The target is the CUB domain of human enteropeptidase: CGGPFELWEPNTTFSSTNFPNSYPNLAFCVWILNAQKGKNIQLHFQEFDLENINDVVEIRDGEEADSLLLAVYTGPGPVKDVFSTTNRMTVLLITNDVLARGGFKANFTTG

The starting antibody Fv, numbered sequentially along each chain: VH: QVQLQQSGPRLVRPSQTLSLTCAISGDSLSSRTRMWSWIRQSPSRGLEWLGRTYFGFLRSNDYAVSVKSRITVNPDTSRNQFTLQLNSVTPEDTALYYCARGGFIDNLLVIDYWGQGTLVTVSS VL: QSALTQPASVSGSPGQSITISCTGTSSDVGDLDELTWYQQHPDKAPKVLLYYASKRPSGVSSRFSGSKSGNTASLTISGLQAEDQADYHCSSEAISGQTVFGGGTKLTVL

Here is the predicted structure of the unmutated complex.
């Protein structure tokens, strides 16, 4: 589904493509969450259901796809909130060519 | 059956590069639900995580601060192997070296498969 | 120094209960919600014993239990048996993204 999709407003909700319907196969989706300098980001998953073999959500501390890895989530939820140490967080959805689930719905806050 | 088979020299001289290889069977190095690590163990330091490689959206490596300036972990997907290179070794690098697989249990990374271990001595 | 501290050794007699502690010494390891315990018999690689401080994987005896309070996690072995003689390691993912191990505890069954 592409990206990066830049999100700036706290409490903004974002979701996997087609949510609540199944996410697409062979998806590569990138969201960048932004806070003011000196603030951290708290990511919360309201809904989470991925196929648990090769479909993952990666969460990274910073704006790059190879920034410090904070978490890798797959399978059914719930999943724990993720906290950045910087003012930027990258969320990546990576799916394979078979089997899909309902995906995720998430929001973030800043502090 | 997942199996990690280590190879490499057991004696390395100070200032040289320690190089070890881990061959994986029964699993894929490039899986997005696995992380591949090098860990060492010594009587004075216990278990010490050195670094890992992960094939996510982009391949990424993470290294322990204590060795970050000297370590490289190199994956080779065509051979389903990954190597440790630790430069400029000293006798304090003498340890039992393991390669290891990190898997996820309930979305928690745990080390669930280990190689057989290679005792590496750094000595003149 | 590791950010996780364990006693170097503990001992107990068969049938007794013993406890092994793991204390976080740095804010980097937090309150140990994501702590893993490993059991390591001599000349063997470690095996997962508990995860999330207290959860048992399939196949691990209910004699092994875990708890935490503040910055200290505890592994308790009830009904101590000779085969429990091993090294026990705690591990956590640090906030900095590193994997941290405690120094290890040698359990001796008398």
């Amino acid at each position: 589904c592409g990206g990066p999709f830049e999100l700036w407003e706290p409490n903004t909700t974002f979701s996997s493509t087609n949510f609540p319907n199944s996410y697409p196969n062979l998806a590569f989706c990138v969201w960048i969450l932004n806070a003011q300098k000196g603030k951290n980001i708290q990511l919360h998953f309201q809904e989470f259901d991925l196929e648990n073999i090769n479909d993952v959500v990666e969460i990274r501390d910073g704006e790059e796809a190879d920034s410090l890895l904070l978490a890798v989530y797959t399978g059914p939820g719930p999943v724990k909130d993720v906290f950045s140490t910087t003012n930027r967080m990258t969320v990546l959805l990576i799916t394979n060519d078979v089997l899909a689930r309902g995906g995720f719905k998430a929001n973030f806050t800043t502090g | 059956q997942v199996q990690l088979q280590q190879s490499g020299p057991r004696l390395v001289r100070p200032s040289q590069t320690l190089s070890l290889t881990c061959a994986i069977s029964g699993d894929s190095l490039s899986s997005r639900t696995r992380m591949w690590s090098w860990i060492r163990q010594s009587p004075s330091r216990g278990l010490e995580w050195l670094g890992r490689t992960y094939f996510g959206f982009l391949r990424s490596n993470d290294y322990a601060v204590s060795v970050k300036s000297r370590i490289t972990v190199n994956p080779d997907t065509s051979r389903n192997q990954f190597t440790l290179q630790l430069n400029s070794v000293t006798p304090e690098d003498t340890a039992l070296y393991y390669c290891a697989r990190g898997g996820f249990i309930d979305n928690l990374l745990v080390i669930d498969y280990w190689g057989q271990g290679t005792l590496v001595t750094v000595s003149s | 120094q590791s950010a996780l501290t364990q006693p170097a050794s503990v001992s107990g007699s068969p049938g007794q209960s013993i406890t092994i502690s793991c204390t976080g010494t740095s804010s980097d390891v937090g309150d140990l919600d994501e702590l893993t315990w490993y059991q390591q018999h001599p000349d063997k690689a470690p095996k997962v014993l508990l995860y999330y401080a207290s959860k048992r994987p399939s196949g691990v005896s209910s004699r092994f239990s875990g708890s935490k309070s503040g910055n200290t996690a505890s592994l308790t072995i009830s009904g101590l048996q000779a085969e429990d003689q091993a090294d026990y390691h705690c591990s956590s993912e640090a906030i900095s993204g590193q994997t941290v191990f405690g120094g290890g505890t040698k359990l001796t069954v008398l």

Every structure and binding outcome here is computed from a model, not measured.

## Mutant 1

What happens when VL Ala94, in CDR-L3, becomes the larger Leu?

Result: Predicted affinity probably falls, and the parent stays. Neither side chain makes a lasting contact with the target. Elsewhere, VH Met35 leaves target Leu69 and VH Phe57 leaves target Ala65, while CDR-H1 gains hydrogen bonds. These mixed shifts offer no clear explanation.

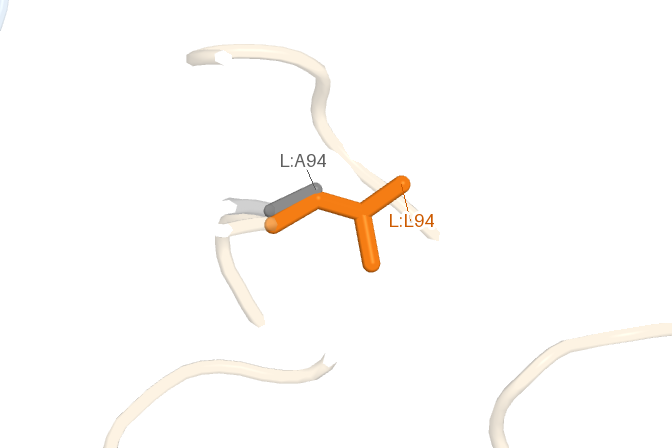
VL Ala94 to Leu, with the old side chain gray and the new one orange; target residues, blue in other close-ups, are too distant to draw. Dashes in these pictures mark polar contacts in a single prediction; some don't hold up in repeat predictions, and the text doesn't count them.

## Mutant 2

What comes of changing both VH Tyr54 and VH Phe57 to Ile in CDR-H2?

Result: A large predicted loss, so both rings stay. In the parent, Tyr54 hydrogen-bonds to target Glu58 and rests against Leu69 and Val72. Phe57 nestles among target Phe28, Ala65, Leu92 and Ile94, its backbone also bonding to Glu58. The mutant cannot be placed reliably on the target. Ile lacks both a flat ring and a hydroxyl, which may explain the loss, though neither substitution can be blamed alone.

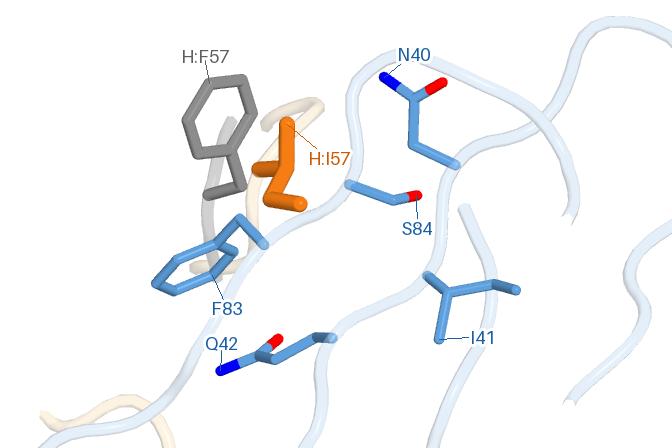
VH Phe57 to Ile, with the parent overlaid on the new pose near target Asn40, Ile41, Gln42, Phe83 and Ser84.

## Mutant 3

How does the design respond to VL Ser96 to Ile and VL Gln98 to Arg, both in CDR-L3?

Result: Predicted affinity rises, and this mutant becomes the parent. Ser96 only grazes target Leu68, whereas Ile96 lies against Leu69, Ala71 and Val72. Covering this nonpolar patch plausibly helps. Arg98, like the Gln it replaces, has no stable partner, but a contribution cannot be excluded. Elsewhere, VL Asp31 gains a salt bridge to target Lys80, and VH Ser60 loses its hydrogen bond to target Arg60.

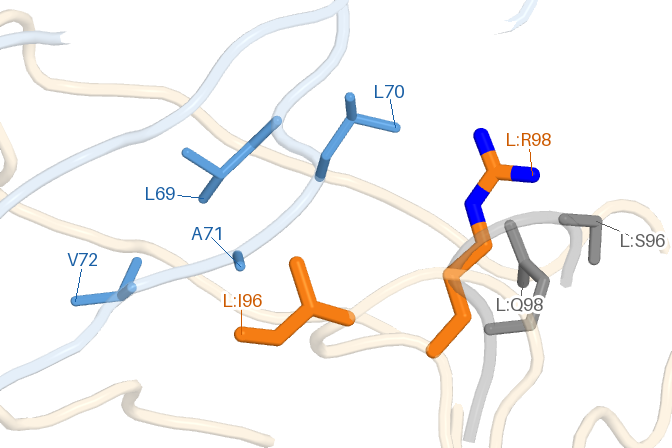
VL Ser96 to Ile and Gln98 to Arg, with the parent overlaid on the new pose beside target Leu69 through Val72.

## Mutant 4

In CDR-L1, what do VL Gly30 to Val and VL Glu34 to Asp do together?

Result: Predicted affinity holds about level, and the parent is kept. Position 30 engages the target in neither form. The shorter Asp34 keeps the salt bridge to target Lys80 but gives up the close packing that Glu has with it. VL Asp31 loses its own bridge, while new CDR-H1 contacts with target Asn54 may compensate.

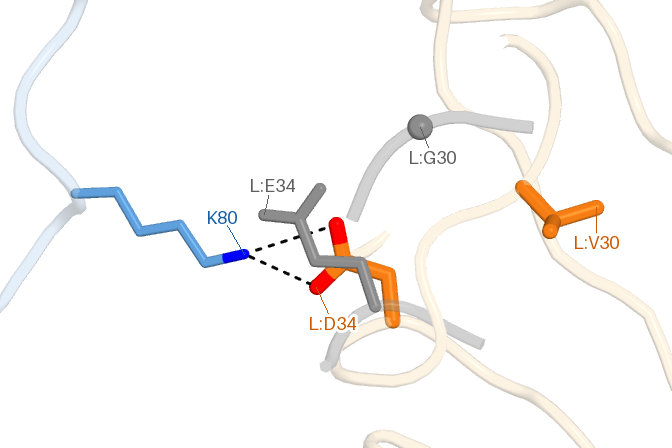
VL Gly30 to Val and Glu34 to Asp, with target Lys80.

## Mutant 5

What follows from VH Arg32 to Gly in CDR-H1, paired with VH Asn107 to Ile in CDR-H3?

Result: Predicted affinity falls sharply, and both substitutions are dropped. Arg32 hydrogen-bonds to the backbone of target Asn54 and leans on Val56 and Ile94, while Gly hardly reaches the surface. Asn107 touches target Tyr73 and bonds to the backbone of Thr74, while the nonpolar Ile meets Val79 instead. Losing these polar anchors is a likely cause, although their separate shares are unknown.

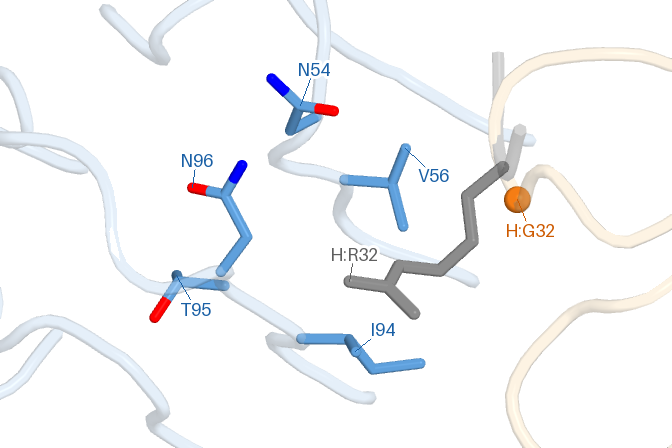
VH Arg32 to Gly, with target Asn54, Val56, Ile94, Thr95 and Asn96.

## Mutant 6

What if VH Arg59, in CDR-H2, changes to Glu while VL Ile96 changes to Gly?

Result: A slight predicted gain makes this the new parent. Gly96 gives up the nonpolar contacts of Ile, but its backbone hydrogen-bonds to that of target Leu70. VL Ile95 also settles against Leu70, and VH Met35 against target Val72. The loop may fit more closely this way. Position 59 has no persistent contact before or after, yet its charge reversal could also matter.

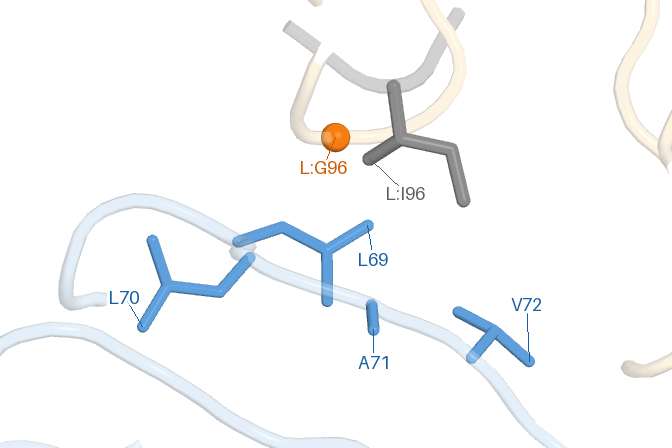
VL Ile96 to Gly, with target Leu69 through Val72.

## Mutant 7

Where does VH Ser31 to Asn in CDR-H1, combined with VL Gly96 to Ser, leave the design?

Result: There is little predicted change, so the parent stands. Ser96 preserves the backbone bond to target Leu70 and adds contact with Ala71, so that bond does not require Gly. Position 31 remains at the fringe, near target Ile53. VH Arg32 loses its bond to target Asn54 and VL Glu34 its bridge to target Lys80, perhaps offsetting the added packing.

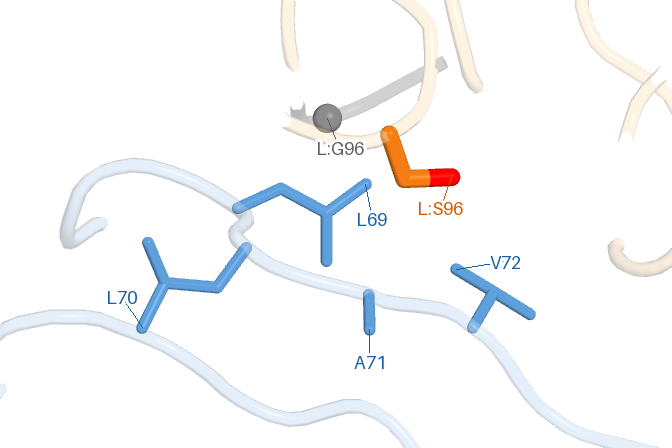
VL Gly96 to Ser, with target Leu69 through Val72.

## Mutant 8

How do two larger residues fare, VH Gly56 to Asn in CDR-H2 and VH Asn107 to Tyr?

Result: The predicted loss is large, and neither is kept. Gly56 sits just within reach of target Glu58 and Ile94, where a side chain might crowd the surface or bend the loop. Tyr107 may be too bulky to reproduce the bond from Asn to target Thr74. With no dependable model of the mutant complex, both ideas remain conjecture.

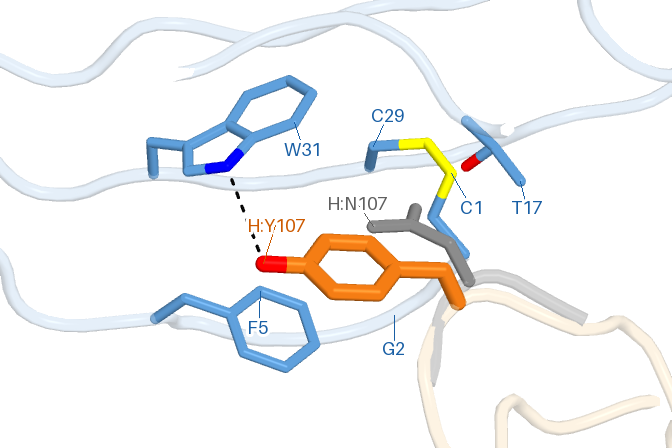
VH Asn107 to Tyr, with the parent overlaid on the new pose near target Cys1, Gly2, Phe5, Thr17, Cys29 and Trp31.

## Mutant 9

Within CDR-H2, what is the effect of VH Arg52 to Val with VH Phe57 to Tyr?

Result: Predicted affinity stays much the same, as the parent continues unchanged. Tyr57 occupies the same site among target Phe28, Ala65 and Leu92 and keeps the backbone bond to Glu58, suggesting room for a hydroxyl. Arg52 merely brushes target Leu69, so Val seems to forfeit little by losing touch.

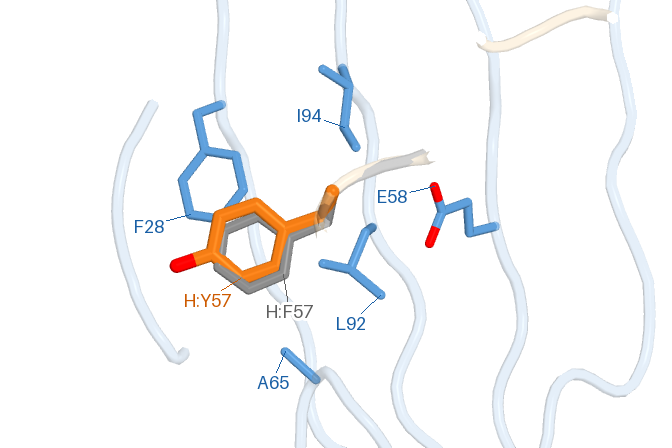
VH Phe57 to Tyr, with target Phe28, Glu58, Ala65, Leu92 and Ile94.

## Mutant 10

What happens when VH Ser31 to Ile accompanies VL Glu34 to Asp?

Result: Neither a predicted gain nor a loss emerges, and the parent remains. Ile31, like Ser, only skims target Ile53 and Asn54, so it probably buries little extra surface. Asp34 again pairs its charge with target Lys80 without the packing of Glu.

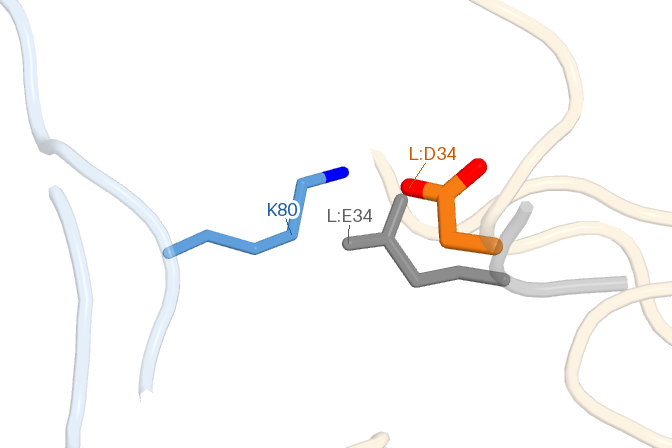
VL Glu34 to Asp, with target Lys80.

## Mutant 11

What does VL Gly96 to Val do by itself?

Result: Predicted affinity is essentially unchanged, and Gly stays. Val keeps the backbone bond to target Leu70 and adds side-chain contact with Leu69, Leu70 and Ala71. However, VL Ile95 shifts from target Leu70 to Leu68, and VH Met35 leaves target Val72. The new packing may simply replace what is lost.

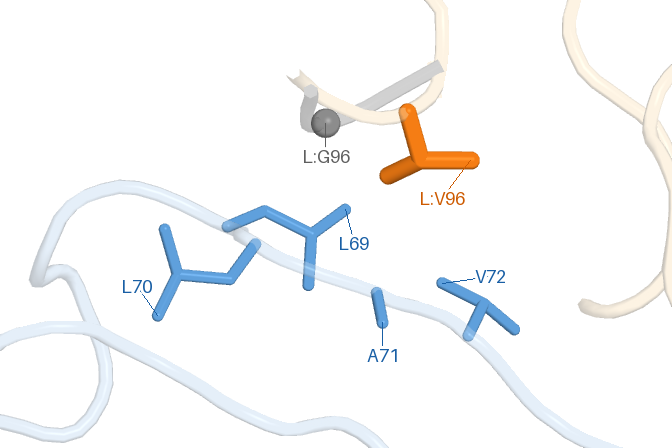
VL Gly96 to Val, with target Leu69 through Val72.

## Mutant 12

How does VH Met35 to Leu in CDR-H1 play out alongside VH Phe57 to His?

Result: Predicted affinity falls, leaving the parent in place. His57 keeps the contacts of Phe and adds others, including hydrogen bonds to target Glu58 and the backbone of Ala65. Yet burying a polar ring among nonpolar residues may cost more than those bonds repay. Leu35 also lacks the contact of Met with target Val72, and VL Gly96 loses its bond to target Leu70, so either substitution could be responsible.

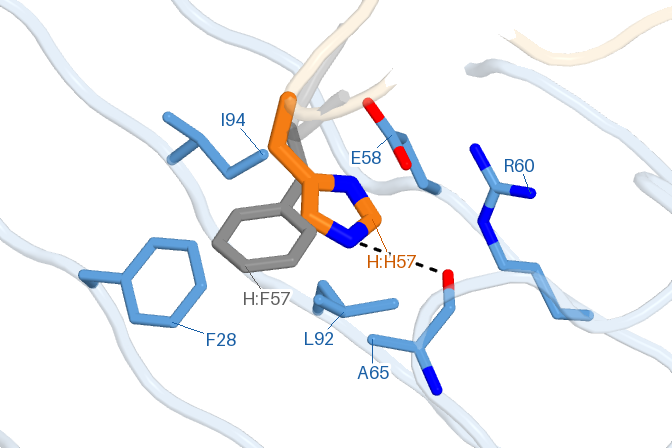
VH Phe57 to His, with target Phe28, Glu58, Arg60, Ala65, Leu92 and Ile94.

## Mutant 13

What does VL Glu34 to Asp do with no other substitution?

Result: Predicted affinity scarcely moves, and Glu is retained. This time Asp loses the salt bridge and only grazes target Lys80, while VL Asp33 comes to rest against that lysine. The bridge from position 34 therefore appears dispensable, perhaps because nearby acidic residues can stand in.

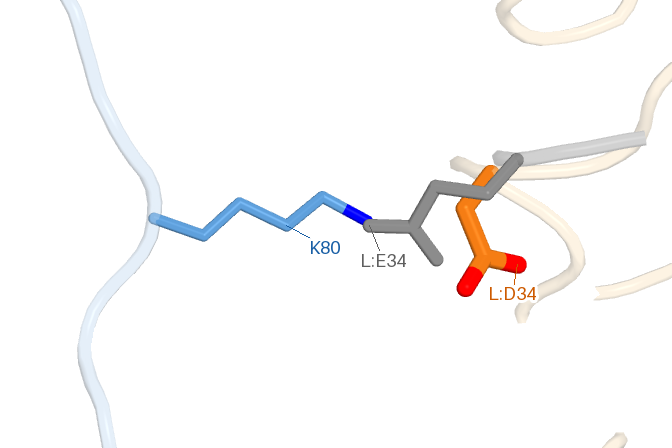
VL Glu34 to Asp as a single substitution, with target Lys80.

## Mutant 14

What comes of changing VH Ser60, in CDR-H2, to Asp?

Result: A predicted gain, and Asp is carried forward. Ser makes only glancing contact with target Arg60, whereas the negatively charged Asp forms a salt bridge with it. As the sole substitution, Asp earns the credit, most likely through this pairing. VH Ser31 also gains a hydrogen bond to target Asn54, but that bond appears in mutants with no predicted gain too.

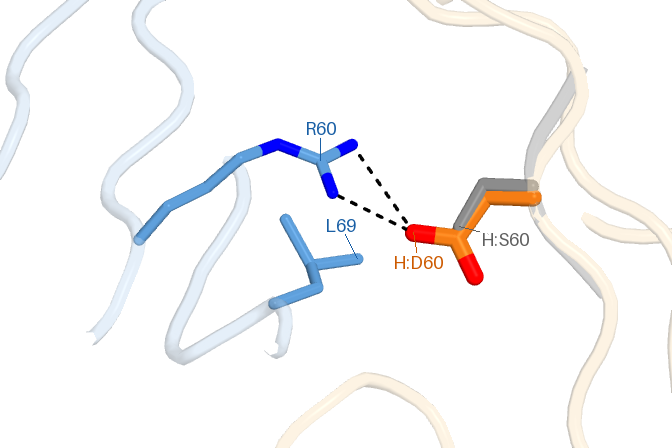
VH Ser60 to Asp, with target Arg60 and Leu69.

## What the predictions favor

Mutant 14 is the best design overall: VH: QVQLQQSGPRLVRPSQTLSLTCAISGDSLSSRTRMWSWIRQSPSRGLEWLGRTYFGFLEDNDYAVSVKSRITVNPDTSRNQFTLQLNSVTPEDTALYYCARGGFIDNLLVIDYWGQGTLVTVSS VL: QSALTQPASVSGSPGQSITISCTGTSSDVGDLDELTWYQQHPDKAPKVLLYYASKRPSGVSSRFSGSKSGNTASLTISGLQAEDQADYHCSSEAIGGRTVFGGGTKLTVL

It carries VH Arg59 to Glu, VH Ser60 to Asp, VL Ser96 to Gly and VL Gln98 to Arg, for a large predicted gain over the start.

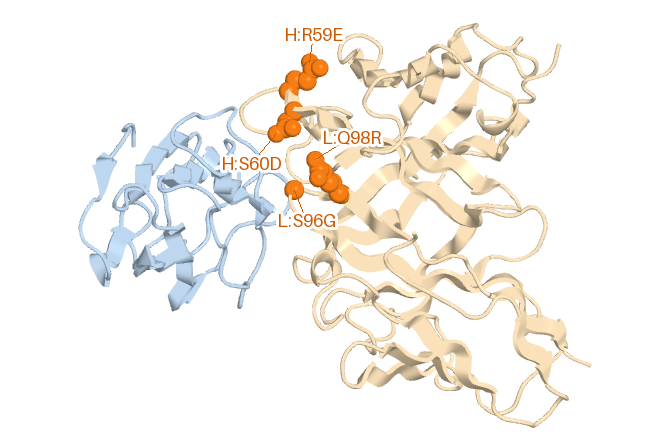
The final complex, with the target pale blue, the binder pale orange and side chains that differ from the start as orange spheres.

The predictions favor an interface built around CDR-H2: Phe or Tyr at VH 57 against target Phe28, Ala65 and Leu92, Tyr at VH 54 bonding to target Glu58, and Asp at VH 60 facing target Arg60. They also favor keeping VH Arg32 and Asn107, which bond to the target's backbone, along with the small VH Gly56 and nonpolar VH Met35. Apart from Asp60, these preferences are inferred from paired substitutions.

At VL 96, a backbone bond to target Leu70 seems to matter more than the side chain, with Gly, Ser and Val faring similarly. VH 31 appears tolerant, and VL 34 accepts either acid. The models argue against replacing both CDR-H2 rings with Ile, pairing VH His57 with Leu35, trading the polar anchors for Gly or bulky hydrophobic residues, and probably placing Leu at VL 94.